# A Helical Minibinder on a Calponin-Homology Domain

The target is a calponin-homology (CH) domain-containing protein from Bilateria.

Target sequence: MKLLEEYKDSNPNFTIRRHHEQQREEVDHLDQLRQTIESRLKVTLPDNLPDALRDGVVLCHLANQIRPRSVASIHVPSPAVPKLTMAKCRRNVENFLEACRKIGVRQDQICSVHDILEEKSVIRVAITAGALVTIGTNPKQSMV

Starting binder, 75 residues: PDEALARRLVRLLKEVAAERPSLDASDGDFDAYVGQILSDPESAAVVARQSDEEVRRWLRDYGLLYFILFLQDQQ

Structure prediction before any mutation:
Amino acid sequence: MKLLEEYKDSNPNFTIRRHHEQQREEVDHLDQLRQTIESRLKVTLPDNLPDALRDGVVLCHLANQIRPRSVASIHVPSPAVPKLTMAKCRRNVENFLEACRKIGVRQDQICSVHDILEEKSVIRVAITAGALVTIGTNPKQSMV
Amino acid sequence: PDEALARRLVRLLKEVAAERPSLDASDGDFDAYVGQILSDPESAAVVARQSDEEVRRWLRDYGLLYFILFLQDQQ
């Protein structure tokens, strides 16, 4: 997108427009991340996608869909434990990111645990998930 | 697990699943997932105490998603 370069020297609202463009970019990445996961897993995710991904359950299943048994054990909520502890959420997320490394997602495309658990960057999560799915779509490009 | 409780949970899961017309699951799939939930005595006790609407709410918010993921692991 062409930035409003004619405005930056003469328009005090340049920062406001750039903020709106960054918000729109984040929404676009959220939509892409949702579509990527929902189409691959055949699920409908809740409206708050970063919150839905925080426990790592959906992401671990995504990795297993790309390469079976990539995550051997997934901590899943139950009626007795409807919300996982942070330790179990972290274990799931760590196992997901390790699966991404083993499947062949490049290190510079792998987000941090904090991007998922603390919702620090949905864009970085989208890059990781997108790279993972791309490998699953084109196995010849993945590392053996 | 209590057979009546299992039939109740299957009925409620089927009601919630019917809201999603693309879902293709057999009666055996529902029985297997419900059996897994109720095999945990604490989960069975929670379901037994809750009203049907409280159980439906959990199924809509979480259980149906986990049911669909369960189906993928069975295949």

Every structure described here is a prediction, and every judgement about binding was computed from those modelled interfaces, not measured.

## Helix 4 against the V43–L45 loop

The first step was L65→F. In the starting design, L65 sat on the binder's helix 4 and packed against the target's V43 and L45, two greasy residues in a loop. Relative to the starting design, the predicted affinity of the binder for the target was lowered by a wide margin, so L65 stayed. The model found no dependable placement for F65. Both side chains are hydrophobic, so the likelier difficulty was size: the bulkier aromatic ring may not have been accommodated in this version of the binder.

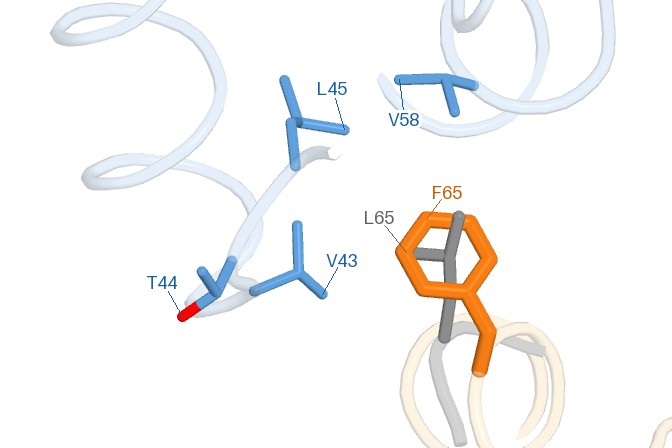
L65→F beside the target's V43, T44, L45 and V58, with the old side chain in gray, the new one in orange and the target's residues in blue. Here and below, any dashes link polar atoms that lie close in one sampled model; the text goes by what most predictions agree on, which may be fewer bonds.

## Helix 3 and the proline loop

Next came V47→W. V47, on the binder's helix 3, packed against P79 in a second loop of the target. Binding of the target after this swap was predicted to deteriorate, and the incumbent kept its valine. W47 could not be placed with confidence. Tryptophan is far larger than valine, and a plausible reading is that there was too little room for it between helix 3 and the loop.

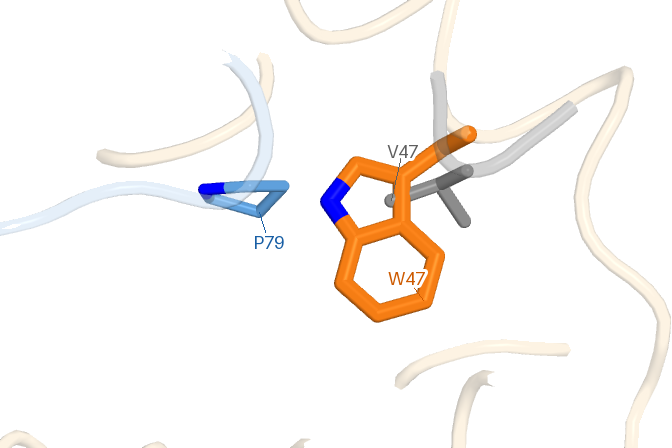
V47→W near the target's P79, with the variant laid onto the earlier design's pose.

The following step paired V46→L with W58→F. V46, on helix 3, packed against the target's P79 and A80; W58, on helix 4, packed against S78 and P79 of the same loop. The double variant was thought to leave the binder just as able to bind the target, and the incumbent was retained. L46 only grazed the target's A80, while F58 kept both of W58's contacts. Phenylalanine is still a flat aromatic, which probably suits a proline-containing surface, but the pair does not show what either swap did alone.

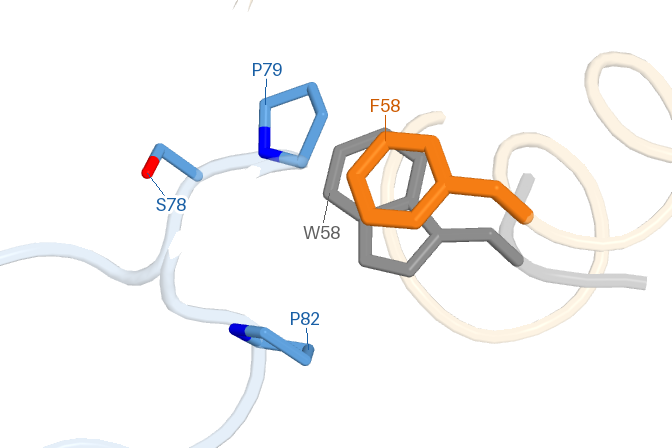
W58→F beside the target's S78, P79 and P82.

## Farther along helix 4

Attention then moved to I68→V. I68 packed against the target's V43. By the model's reckoning, the variant was as good a binder as the incumbent, which was left unchanged. V68 still packed against V43. Valine is slightly smaller than isoleucine but just as greasy, which may be why so little was altered.

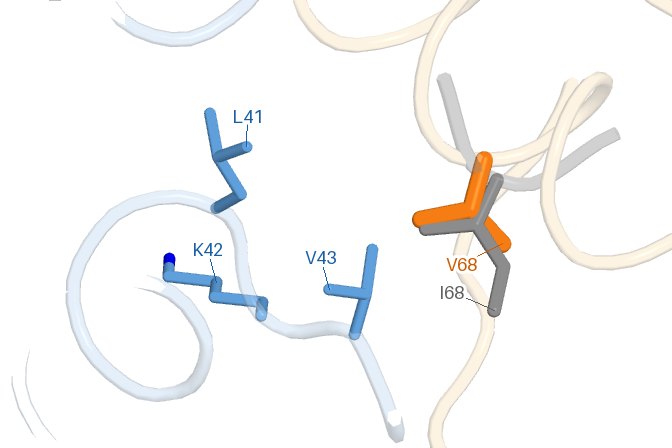
I68→V beside the target's L41, K42 and V43.

One position along, the swap was L69→H. L69 packed against H61, a residue on a helix of the target. For this variant the model expected binding to fall, and L69 was kept. No trustworthy position emerged for H69. Histidine is more polar than leucine, and it may have been a poor substitute for a purely hydrophobic side chain here.

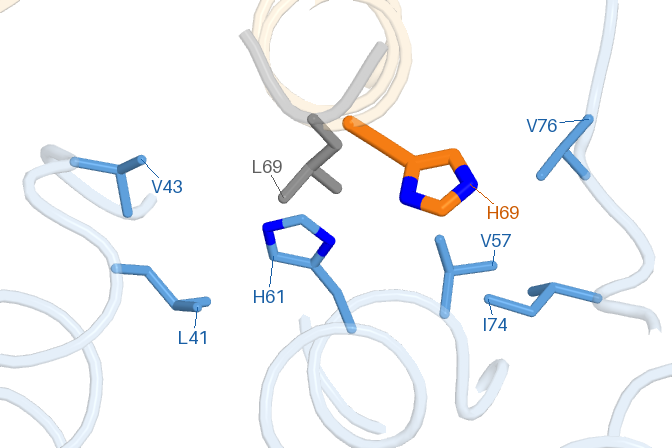
L69→H beside the target's L41, V43, V57, H61, I74 and V76.

The same leucine, with the same contact to the target's H61, was then replaced in L69→N. With this swap made, recognition of the target was predicted to deteriorate, and the incumbent again stood. N69, like H69, had no reliable placement. Asparagine is smaller than leucine and strongly polar, so a loss of hydrophobic contact is again the simplest inference.

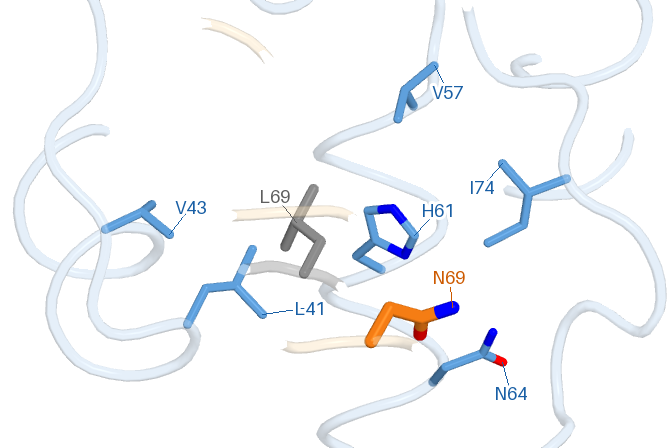
L69→N beside the target's L41, V43, V57, H61, N64 and I74.

## Position 43 and the backbone of the proline loop

The next step joined S43→P on helix 3 with D73→E on helix 4. S43 packed against the target's P79 and hydrogen-bonded to the backbone of A80, while D73 made only slight contact with H61. Relative to the incumbent, the predicted affinity was neither raised nor lowered, and neither swap was carried forward. P43 packed on A80 without the hydrogen bond. E73 hydrogen-bonded to the target's H61 and N64, and the binder's Q50, in a loop, now hydrogen-bonded to the backbone of P79. Gains and losses may have cancelled, though the pair cannot show that.

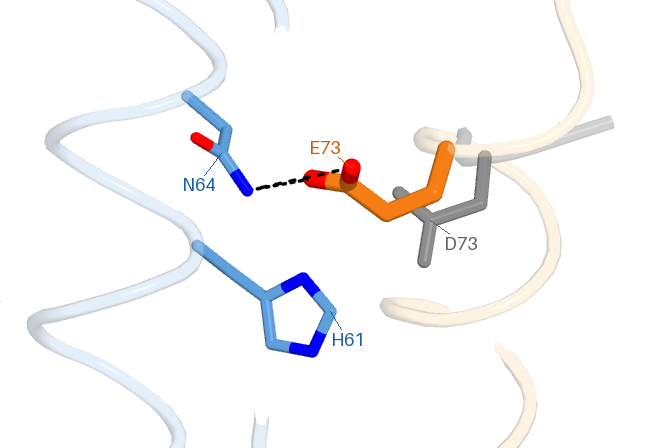
D73→E beside the target's H61 and N64.

S43→D was then tried alone. It replaced the same serine, with its packing on the target's P79 and its hydrogen bond to the A80 backbone. Binding of the target after this swap was predicted to improve greatly, and D43 entered the incumbent. D43 packed on A80, and the serine's hydrogen bond was gone. Around it, I37 added contact with S78, V47 moved from P79 to A80, and Q50 hydrogen-bonded to the P79 backbone. Much the same rearrangement had accompanied P43 without any predicted gain, so the listed contacts do not account for the size of this one.

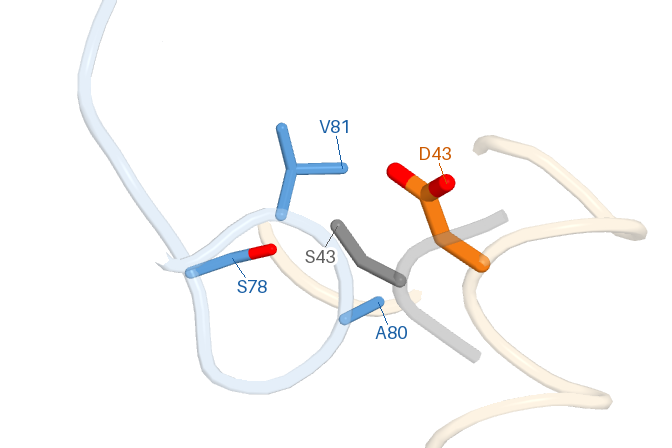
S43→D beside the target's S78, A80 and V81, with the old binder laid onto the new pose.

## The two loops together

With D43 in place, I37→V was combined with L65→R. I37, on helix 2, packed on the target's S78 and P79; L65 still packed on V43 and L45. The double variant was thought to leave the binder far less able to bind the target, and both original residues stayed. V37 scarcely met P79. R65 packed on the target's V43 and P46 and hydrogen-bonded to the backbone of T44, while Q50 lost its contacts with P79. A charged side chain in a greasy site is a likely burden, but the smaller V37 may have contributed too.

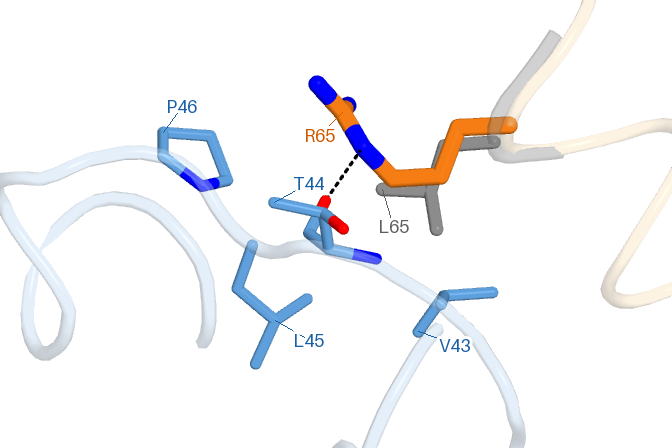
L65→R beside the target's V43, T44, L45 and P46.

The next pair was V46→T with L69→F. V46 now packed on the target's A80. L69 packed on L41, V58 and H61, and its backbone hydrogen-bonded to H61. By the model's reckoning, the variant was a much weaker binder than the incumbent, which did not change. T46 touched P79 as well as A80. F69 kept its three packing contacts but not the backbone hydrogen bond, and on the proline loop D43 and Q50 lost theirs. The larger ring at 69 may have shifted the binder slightly, though the pair does not separate the two effects.

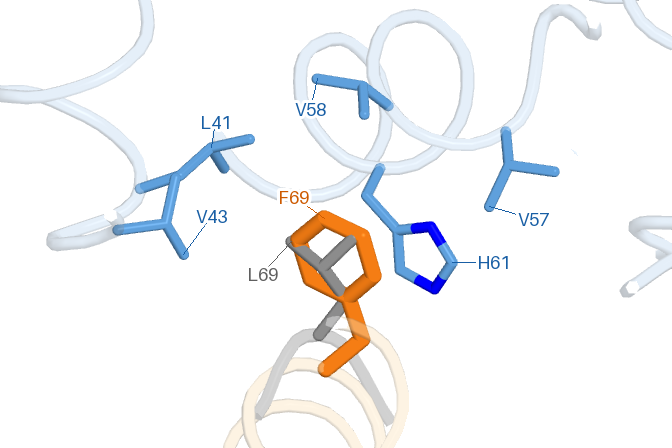
L69→F beside the target's L41, V43, V57, V58 and H61.

Helix 4 was altered again with Y66→F plus F70→W. Y66 packed on the target's V57, V76 and P77, and F70 only skimmed H61. For this pair the model expected binding to fall sharply, and the incumbent kept Y66 and F70. F66 preserved all three packing contacts, and W70 had no steady contact with the target. On the proline loop, D43 gained hydrogen bonds to S78 and to the A80 backbone, while I37 and V47 each lost a contact. These changes do not explain so large a drop.

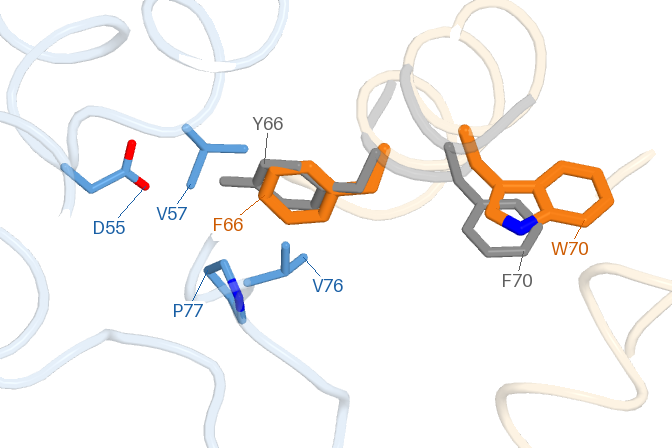
Y66→F and F70→W beside the target's D55, V57, V76 and P77.

D43→E was then joined with Q50→L. D43 packed on the target's A80; Q50 packed on P79 and hydrogen-bonded to its backbone. With both swaps made, recognition of the target was predicted to deteriorate, and neither was kept. E43 packed on A80 and V81 and formed a salt bridge with the target's K88. L50 still packed on P79, but leucine's side chain cannot hydrogen-bond, and that loss may have outweighed the new salt bridge.

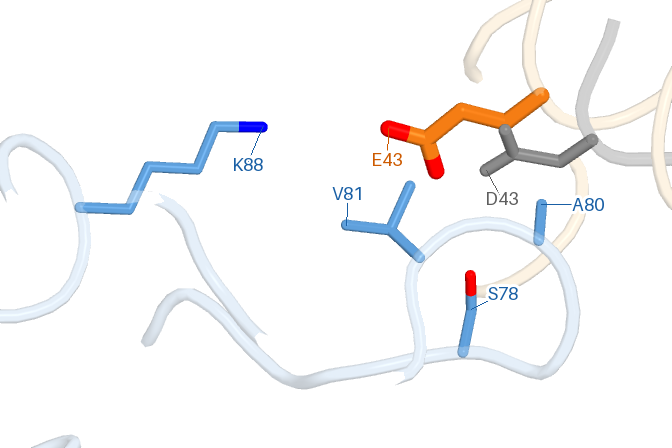
D43→E beside the target's S78, A80, V81 and K88.

## Positions 46 and 65

The next step brought together V46→T and L65→F. V46 packed on the target's A80, and L65 on V43 and L45. Relative to the incumbent, the predicted affinity was raised, and both swaps were carried forward beside D43. T46 kept the contact with A80. F65 packed on V43 and L45 and also reached V58, on a helix of the target; elsewhere, L69 added V43 and D73 added packing on N64. The wider hydrophobic contact of F65 is a reasonable explanation, but the credit cannot be divided. L65→F alone had done badly in the starting design, which lacked both D43 and T46.

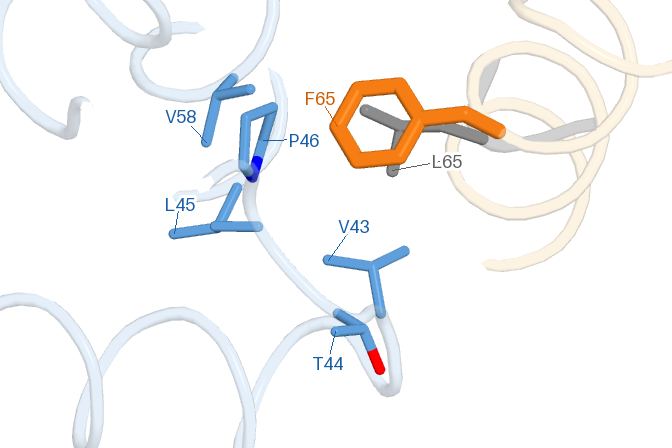
L65→F beside the target's V43, T44, L45, P46 and V58.

F65→R followed, with nothing else altered. F65 packed on the target's V43, L45 and V58. Binding of the target after this swap was predicted to deteriorate severely, and F65 remained. R65 packed only on P46, and several contacts on the proline loop shifted or vanished. Replacing a hydrophobic ring with a charged, flexible chain probably cost the greasy contact this site relies on.

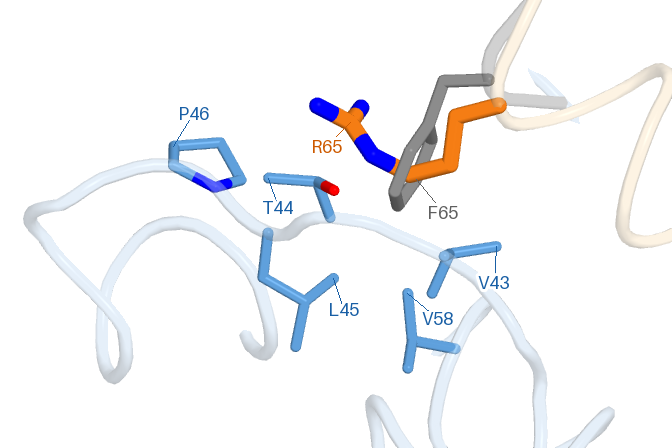
F65→R beside the target's V43, T44, L45, P46 and V58.

## A residue off the interface

E42→A changed a helix 3 residue that had no steady contact with the target. The variant was thought to leave the binder just as able to bind the target, and the incumbent was kept as it was. A42 touched nothing steadily either. With no contact to lose, the even result is unsurprising.

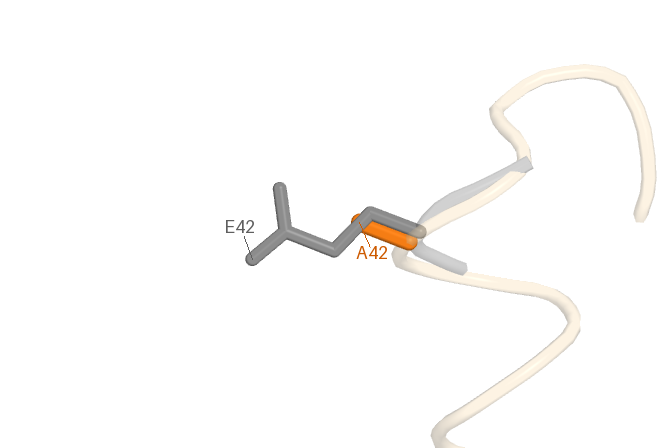
E42→A, with no target residue close enough to be drawn.

## Helix 4 from 65 to 73

The next step combined F65→R with F70→W. F65 packed on the target's V43, L45 and V58, and F70 lightly brushed H61. By the model's reckoning, the variant was a far weaker binder than the incumbent, which held its place. R65 packed on V43 and P46, and W70 brushed H61 much as F70 had. D43 gained a hydrogen bond to S78, but Q50 lost its bond to the P79 backbone. The charge at 65 is the likelier cause, since F65→R alone had also been heavily marked down.

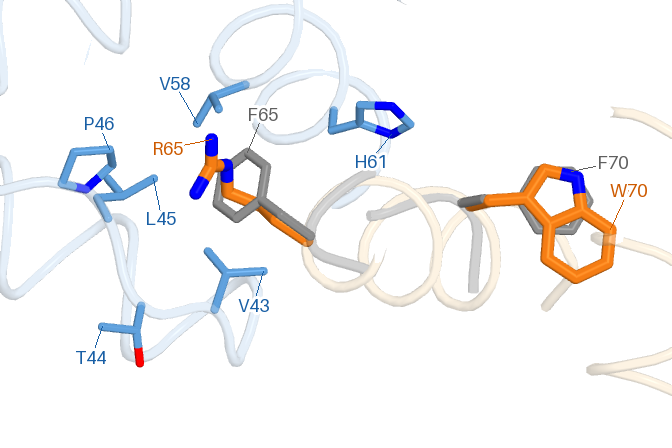
F65→R and F70→W beside the target's V43, T44, L45, P46, V58 and H61.

D73→A tested the acidic residue farther down the helix. D73 hydrogen-bonded to the target's H61 and N64 and packed on N64. For this variant the model expected binding to fall, and D73 was retained. A73 barely met H61. Alanine's side chain cannot hydrogen-bond, so the loss of those polar contacts is the natural inference.

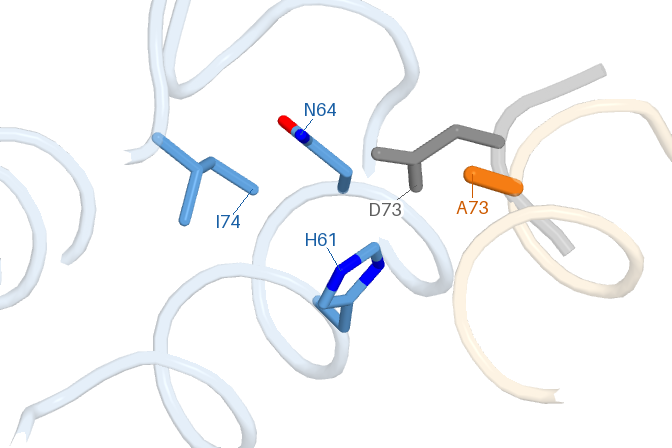
D73→A beside the target's H61, N64 and I74.

## Helix 2 on the proline loop

I37→A came next. I37 packed on the target's S78 and P79. With this swap made, recognition of the target was predicted to deteriorate, and the isoleucine stayed. A37 had no steady contact with the target, although the binder's V55 now packed on P79. Alanine is probably too small to fill the space that isoleucine occupied.

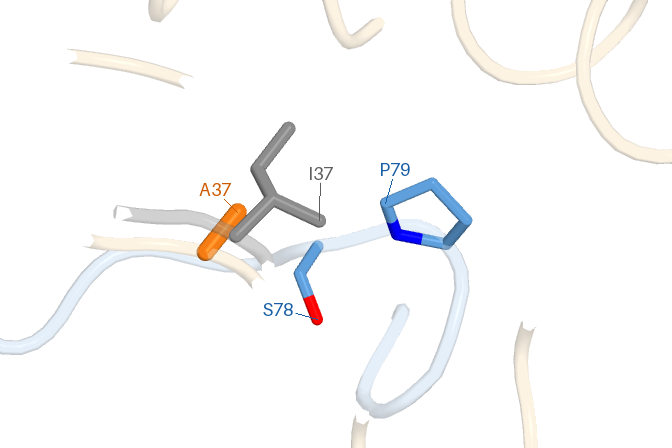
I37→A beside the target's S78 and P79.

## Position 65 once more

F65→A removed the ring altogether. F65 packed on the target's V43, L45 and V58. The variant was thought to leave the binder far less able to bind the target, and F65 was kept. A65 only grazed V43 and T44. Y66 gained a hydrogen bond to D55, but I37, D43 and V47 each lost a contact on the proline loop. Alanine is hydrophobic yet small, so the missing bulk is the likely reason.

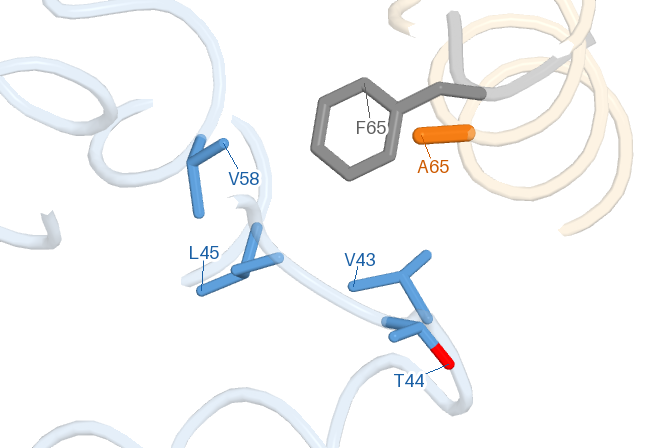
F65→A beside the target's V43, T44, L45 and V58.

The best design overall was therefore the starting binder with S43→D, V46→T and L65→F, predicted to bind far better than the start.

Final binder: PDEALARRLVRLLKEVAAERPSLDASDGDFDAYVGQILSDPEDAATVARQSDEEVRRWLRDYGLFYFILFLQDQQ

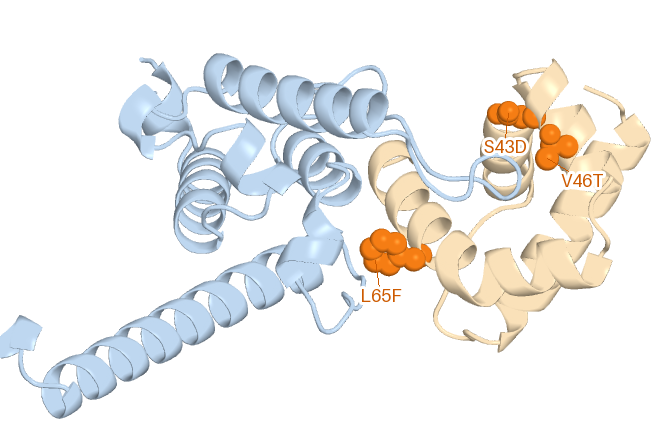
The whole final complex, with the target in pale blue, the binder in pale orange and the side chains that differ from the start as orange spheres.

## What this target wants from a binder

The predictions favor a binder that grips two greasy loops and adds a few polar contacts at their edges.

At the V43–L45 loop, position 65 mattered most. It favored a large hydrophobic side chain; arginine and alanine were both heavily penalized. Phenylalanine was favored only once D43 was present and T46 came with it, so its fit seems to depend on the rest of the binder. Next to it, position 68 needs a branched greasy residue, and isoleucine and valine served equally well. Position 69 favors leucine. Histidine and asparagine each did worse, and phenylalanine fared badly alongside V46→T; since T46 later belonged to an improved design, the ring is the likelier fault, though this was not isolated.

At the proline loop, position 37 wants the bulk of isoleucine, and alanine was too little. Position 47 favors a compact valine over tryptophan, at least in the starting design. An aromatic at 58 looks suitable. Aspartate at 43 gave a large predicted gain on its own, for reasons the contacts leave unclear; glutamate there was tried only together with the loss of Q50. Keeping a residue at 50 that can hydrogen-bond to the P79 backbone is prudent, though unproven.

Near H61 and N64, position 73 favors an acidic side chain that can hydrogen-bond, and aspartate outdid alanine. Y66 is best left alone, since its only replacement came with F70→W and was strongly disfavored. Position 42, away from the target, appears free to vary.

The things to avoid are charge or lost bulk at 65, polar residues at 69, and any assumption that a swap which fails in one version of the binder must fail in the next.